Designing a minibinder against a bacterial macro domain

The target is a macro domain-containing protein from the Terrabacteria group. The site is made largely of loops, one rich in glycine and valine and another bearing a histidine, a tryptophan and an arginine, with helices alongside. All structures and binding outcomes here come from computation rather than measurement.

Target sequence: MITWCNGDLLDANVSTLVNAVNTVGVMGKGIAAAFRAEFPDMFSDYSEACKRGDLKLGAMHVWEPPVTSTARRVVSFPTKAHWRSPSQIEYIESGMVDLVKVIVDLRINSIALPALGCGNGGLLWQDVRPVIESGLSRLTEVDCRVYVPESKNFG

Starting binder, 87 residues: NKEKEEKEEKEEESIKMANILVSYAEKLPGQLEGLSAKEAAKVVLKTMKEEGVDISEMIYYLGEENEEELLKFIEEFVEEFFAQYGQ

A model of the two together, with the target as the first chain:
Amino acid sequence: MITWCNGDLLDANVSTLVNAVNTVGVMGKGIAAAFRAEFPDMFSDYSEACKRGDLKLGAMHVWEPPVTSTARRVVSFPTKAHWRSPSQIEYIESGMVDLVKVIVDLRINSIALPALGCGNGGLLWQDVRPVIESGLSRLTEVDCRVYVPESKNFG
Amino acid sequence: NKEKEEKEEKEEESIKMANILVSYAEKLPGQLEGLSAKEAAKVVLKTMKEEGVDISEMIYYLGEENEEELLKFIEEFVEEFFAQYGQ
């Protein structure tokens, strides 16, 4: 079930959070910087994965918190090639296919995602929303919370 | 499909150029500590030149117009890269 939310994604009461990232290991601005501040161990894992070349457009990178932790799982969704490059709708399309596979494979029951590619990535929400909605439409038993962009991101 | 292949190649090369910048920021941290972002960017650019990195290719694939604009790109990168470790 898809819920379209306002507010801070990091406050969502869900088991899994999606972070919009680039493939080169920089979480300097936007929602990615907020994720880095909240999840320093996730940032370290993401950074090392980027050094190995494991972050690729179209594929999710999953960080699991330590088993002794109550921290939430973070799925890094690459939306940009590097920190200043624009996002492309094709990255969102292919990434959504892999995100759905990850949700099914890991048996994720609750997940929150941002307006992928819309902030610093430059995509219009009107173009991204239908891609997200179509991708998540078959996950009827999953609590999917999609955080819509702030009004300043409409253009 | 020639246009699609060219777009994919330019994307791949831009990632490669960005990763080169990350590699220099990672291997030079002692040399960059205490420097302003502008000073650090100059050190990174100088070191890349000394080590034979093709600066003209980097300018092209990162979408910059010239070396001055590349230097500003590097300055912004250095600022953001080290801010993520400065806490």

The binder uses mainly helices 1 and 4. Helix 1 touches the target's Val24, Ala81 and His82, with polar links to Lys51 and Tyr91. Helix 4 runs past the target's Trp83 and Arg84 to Lys29, Arg36 and Phe43. Each design is compared with the baseline, the best sequence so far, and changes always refer to the binder.

Taken together, E26P/E80K/Y85R is predicted to disfavor binding strongly, and no reliable complex is modelled. Binder Glu26 and Glu80 had paired with target Lys51 and Lys29, while binder Tyr85 lay against target Phe43 and hydrogen bonded to Ser47. Proline in helix 1, lysine facing lysine and the lost aromatic ring could each contribute.

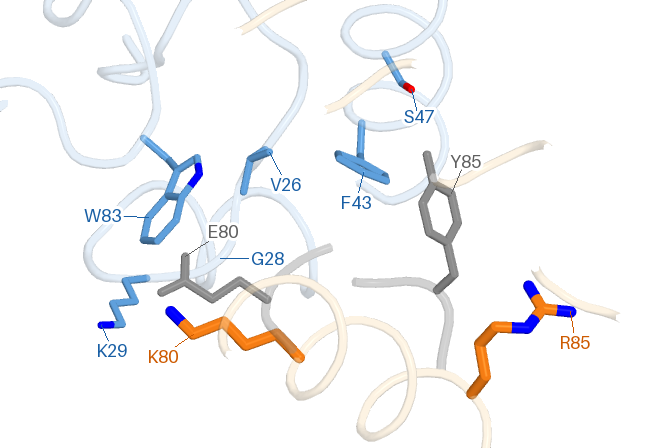
E80K and Y85R overlaid on the baseline pose near target Lys29, Phe43 and Ser47, with old side chains gray, new ones orange and target residues blue. The close-ups each come from a single predicted structure, whose polar contacts are dashed; the description keeps to bonds found in a majority of the models.

The sequence containing Q84M is predicted to bind more tightly. In helix 4, glutamine had hydrogen bonded to the backbone of target Gly25 and Met27. Methionine gives up those bonds, keeps contact with target Arg36 and Phe43, and packs against Val26 and Met27. Binder Glu80 also gains contacts with target Val26 and Gly28. A flexible, nonpolar chain seems to suit this greasy patch, and Q84M enters the baseline.

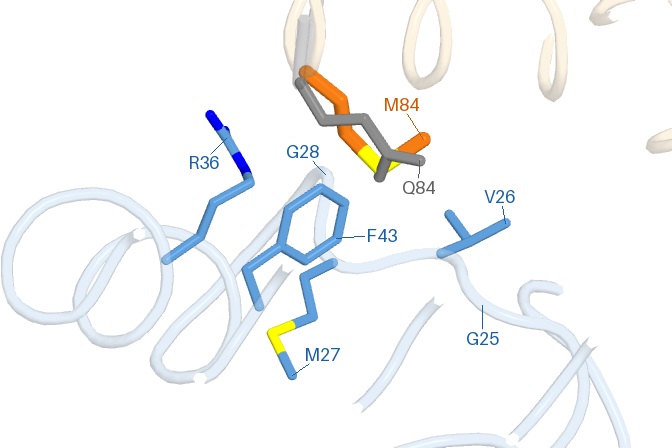
Q84M among target Val26, Met27, Arg36 and Phe43.

For S14N/F77Y, predicted binding is about unchanged. Asn14 in helix 1 hydrogen bonds to target His82, which serine only grazed, and Tyr77 in helix 4 touches target Val26 and Trp83 as phenylalanine did. The binder gains contacts with target Trp83 but loses those from Glu11 to target Leu57 and from Leu62 to target His82. These may cancel, and the baseline stays.

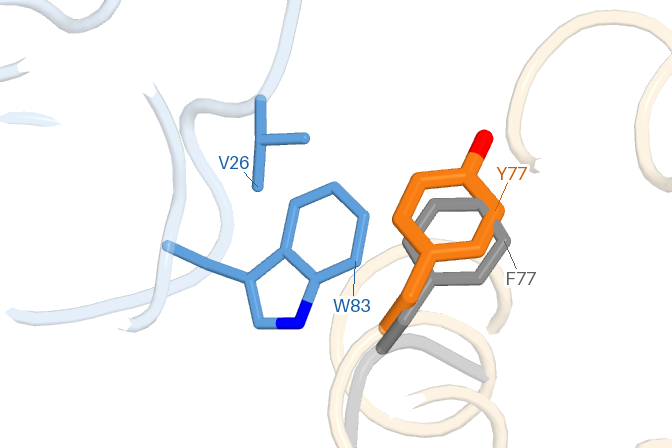
F77Y beside target Val26 and Trp83.

With S14N alone, predicted affinity falls. The bond to target His82 forms again and binder Val22 reaches target Trp83, but the same Glu11 and Leu62 contacts disappear. An added hydrogen bond need not pay for packing lost elsewhere.

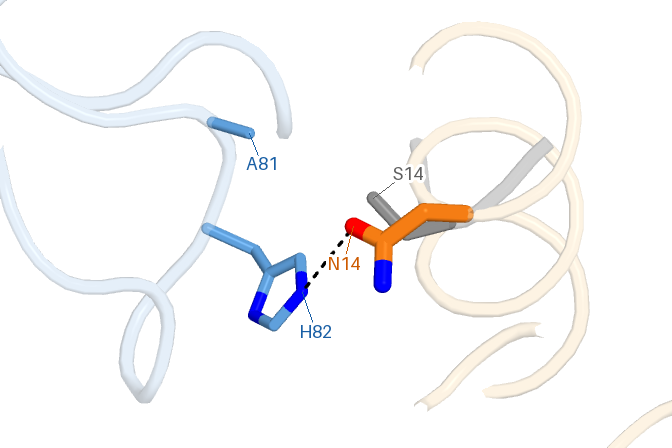
S14N beside target Ala81 and His82.

As a result of A18L/A83E/M84Q, much predicted affinity is lost, and the binder finds no dependable placement. Binder Ala18 had sat against target Val24, His82 and Trp83, where leucine may be too large. Binder Ala83 hardly reached target Arg36, and restoring glutamine at 84 undoes an earlier gain. The individual effects cannot be separated.

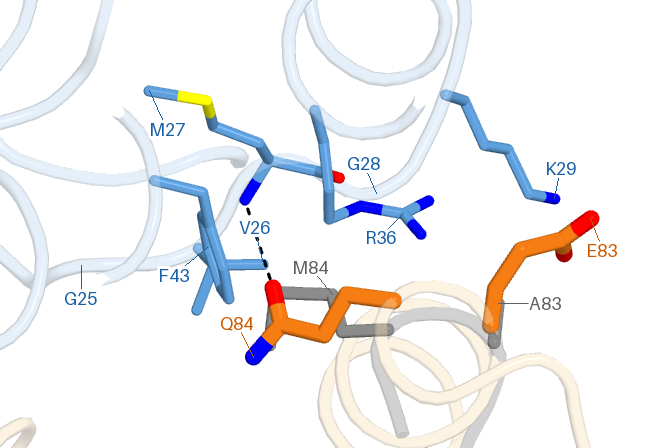
M84Q and A83E near target Val26, Met27, Arg36 and Phe43.

Variant F77Y/A83W is modelled as a weaker binder. Binder Tyr77 keeps its contacts with target Val26 and Trp83, and the new tryptophan in helix 4 leans on target Arg36. The binder adds contacts with target Trp83, while its Glu80 loses the salt bridge to target Lys29. These shifts do not clearly explain the decline.

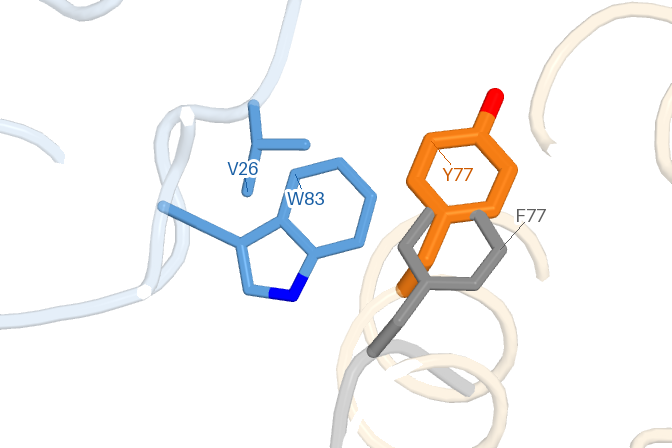
F77Y next to target Val26 and Trp83.

As a pair, E11A/L62I is predicted to disfavor binding. Glu11 in helix 1 had touched target Leu57 and hydrogen bonded to Tyr91, and Leu62 in helix 3 had rested on target His82. Neither replacement holds a lasting contact, and new hydrogen bonds to target His82 and Arg36 apparently do not compensate.

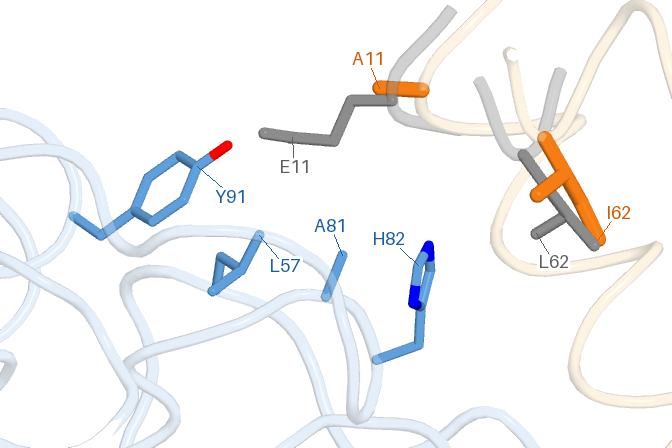
E11A and L62I with target Leu57, His82 and Tyr91.

The sequence containing N19W/V22N is expected to bind far more loosely, with no trustworthy docked structure. In helix 1, Asn19 had touched target Val24, and Val22 lay just at the edge of target Val24 and Trp83. Tryptophan may crowd this spot, and asparagine may suit these nonpolar neighbors poorly.

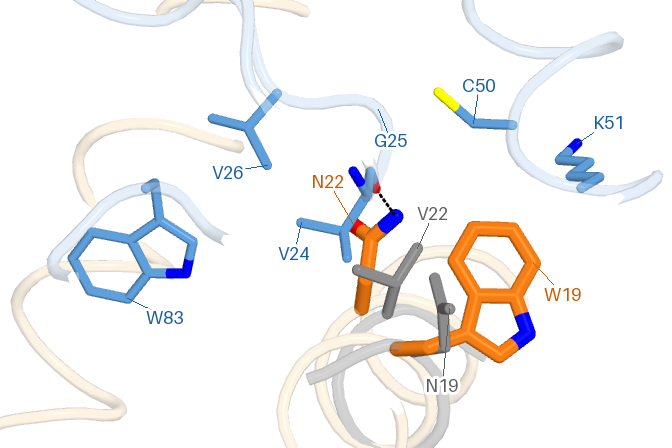
N19W and V22N near target Val24, Cys50 and Trp83.

For E76D, the binding prediction is essentially level with the baseline. The shorter acid in helix 4 still touches target Arg84, but its salt bridge moves from Arg84 to Lys29. Exchanging one positive partner for another seems to cost little, and the change is not kept.

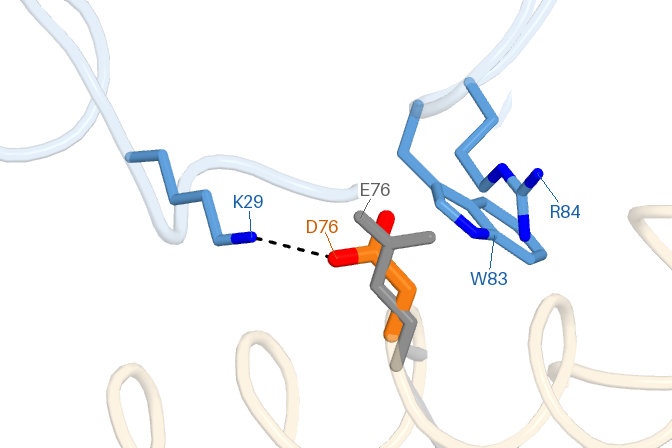
E76D with target Lys29, Trp83 and Arg84.

With M84A, predicted affinity falls sharply. Alanine still touches target Arg36 and Phe43 but no longer reaches Val26 or Met27. Binder Glu80 loses its backbone bond to target Gly28, although binder Tyr85 gains bonds to target Gly25 and Ser47. Comparing glutamine, methionine and alanine suggests that this position needs both length and nonpolar character.

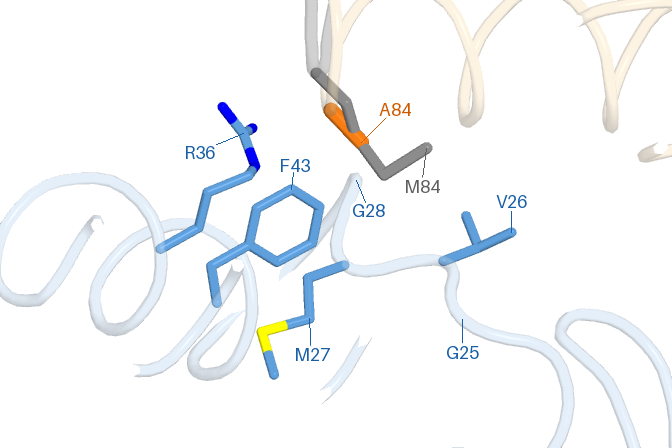
M84A among target Val26, Met27, Arg36 and Phe43.

As a result of L21I/E76D/A83E, a great deal of predicted affinity is gained. Ile21 in helix 1 packs against target Trp83 as leucine did, Asp76 this time keeps the salt bridge to target Arg84, and binder Glu83 touches target Gly28. Binder Val22 and the backbone of Phe73 also engage target Trp83. Binder Glu80 trades its salt bridge with target Lys29 for a bond to that residue's backbone, and binder Leu62 leaves target His82.

A closer fit to both target loops may explain the gain, though similar Trp83 contacts also arose in designs that did not improve. E76D was neutral alone and the other two are not isolated, so no single change earns the credit. All three join the baseline.

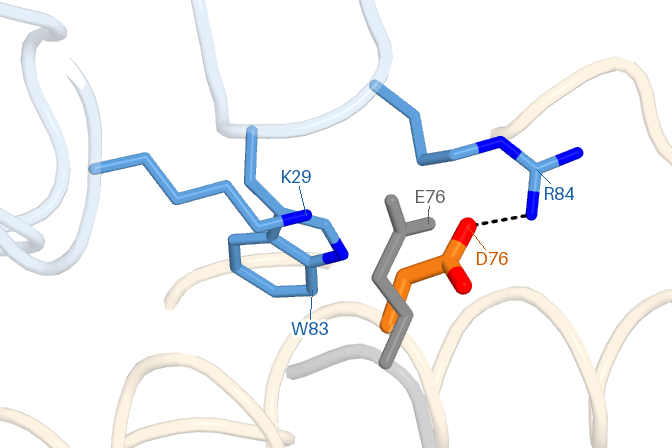
E76D near target Lys29, Trp83 and Arg84.

Variant S14P/N19D/E64L is modelled as a severely compromised binder without a settled position on the target. Proline probably disturbs helix 1 near target His82, aspartate puts a charge where asparagine touched target Val24, and leucine in the binder's loop cannot keep Glu64's salt bridge to target Arg84. Any of these could matter.

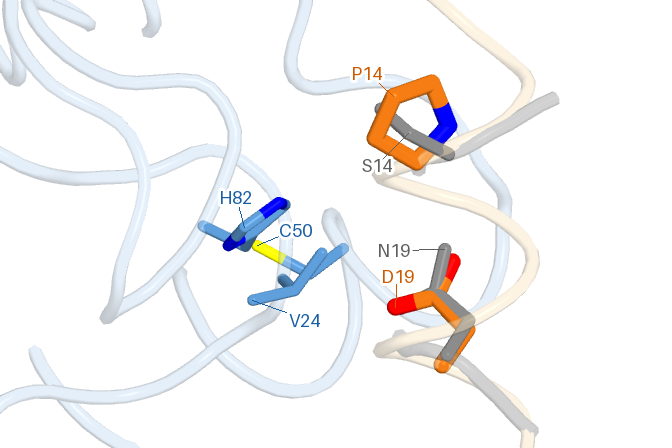
N19D and S14P superimposed on the baseline pose near target Val24, Cys50 and His82.

Taken together, S14N/N19K is predicted to favor binding. Binder Asn14 hydrogen bonds to target His82. Binder Lys19 retains the contact with target Val24 and adds a hydrogen bond to the backbone of Cys50, a natural use for a long nonpolar stem ending in an amine. Since S14N alone was unfavorable, lysine may be the helpful partner, but that comparison used an earlier baseline. Both changes are carried forward.

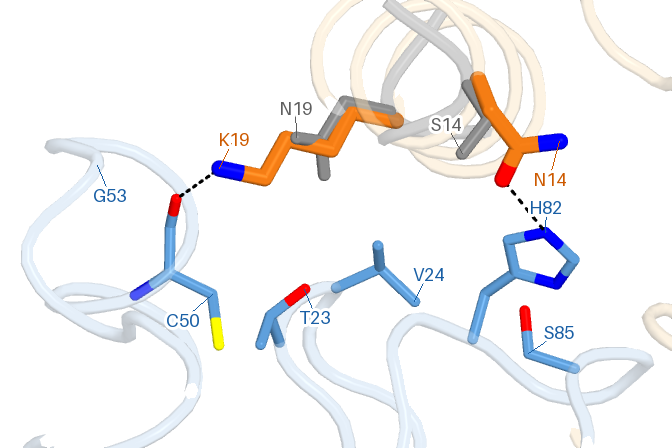
N19K and S14N with target Val24, Cys50 and His82.

The sequence containing D76L is predicted to bind more loosely. Leucine touches target Arg84 but cannot form aspartate's salt bridge. As glutamate and aspartate performed alike here, charge seems to matter more than length.

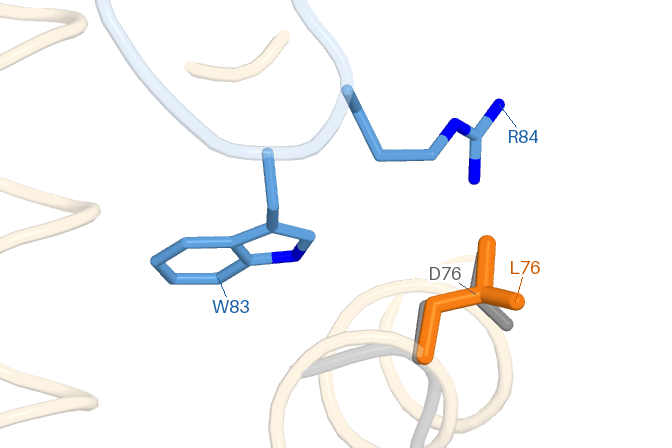
D76L beside target Trp83 and Arg84.

For K19E/F77M/E83Q, predicted binding is greatly weakened, and no convincing complex emerges. Glutamate cannot donate lysine's hydrogen bond to the target's Cys50 backbone, and methionine removes the ring that lay against target Val26 and Trp83. Binder Glu83 had only brushed target Gly28 and Arg36 in this baseline. The first two changes are plausible causes, but neither is isolated.

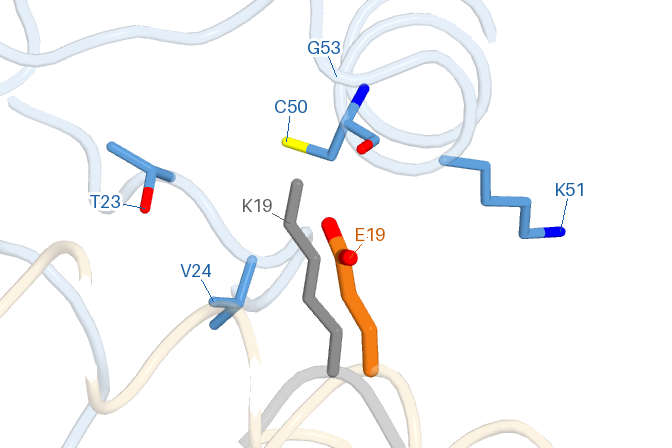
K19E placed on the baseline pose near target Val24, Cys50 and Lys51.

With E80P, predicted affinity drops steeply. Glutamate had packed along target Val26, Gly28 and Lys29, hydrogen bonding to the backbone of the latter two. Proline keeps only a contact with Gly28 and may also distort helix 4.

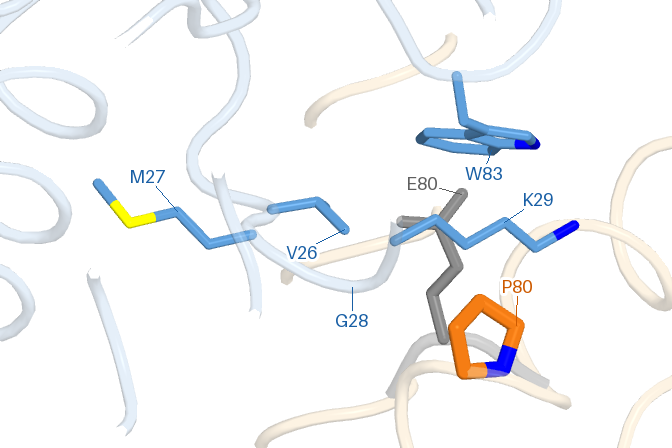
E80P facing target Val26, Gly28 and Lys29.

The best design overall carries S14N/N19K/L21I/E76D/A83E/Q84M. It is predicted to bind far better than the starting sequence, and its interface is modelled with confidence.

Final sequence: NKEKEEKEEKEEENIKMAKIIVSYAEKLPGQLEGLSAKEAAKVVLKTMKEEGVDISEMIYYLGEENEEELLKFIEDFVEEFFEMYGQ

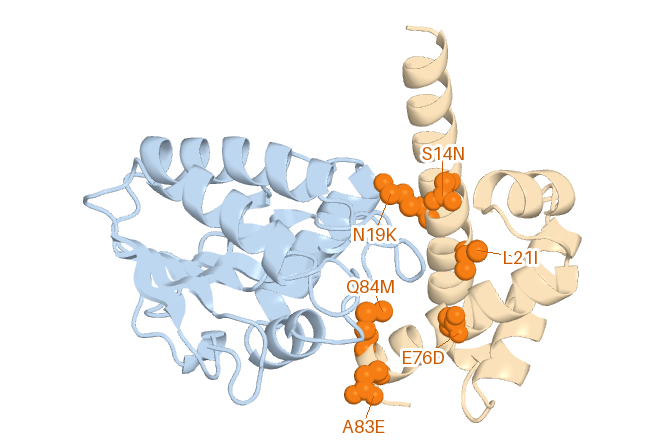
The whole final complex, with the target pale blue, the binder pale orange and side chains that differ from the start as orange spheres.

The predictions favor a binder that grips both target loops. The clearest preferences are in helix 4: a long nonpolar side chain at 84 against target Val26, Met27, Arg36 and Phe43, glutamate at 80 for the backbone of target Gly28 and Lys29, and an acid at 76 for target Arg84. With less direct evidence, they favor surrounding target His82 and Trp83 with the binder's small Ala18, aliphatic Ile21 and Val22, and aromatic Phe73 and Phe77. Binder Lys19 reaches the target's Cys50 backbone, favored in company with Asn14, while binder Glu11, Glu26 and Glu64 meet target Tyr91, Lys51 and Arg84, and binder Tyr85 rests on target Phe43.

The predictions argue against shortening position 84, removing the charge at 76 or placing proline at 80. Other helix prolines, bulky residues at 18 or 19, acids at 19 and lysine at 80 also look risky, although these appear only in combination with other changes.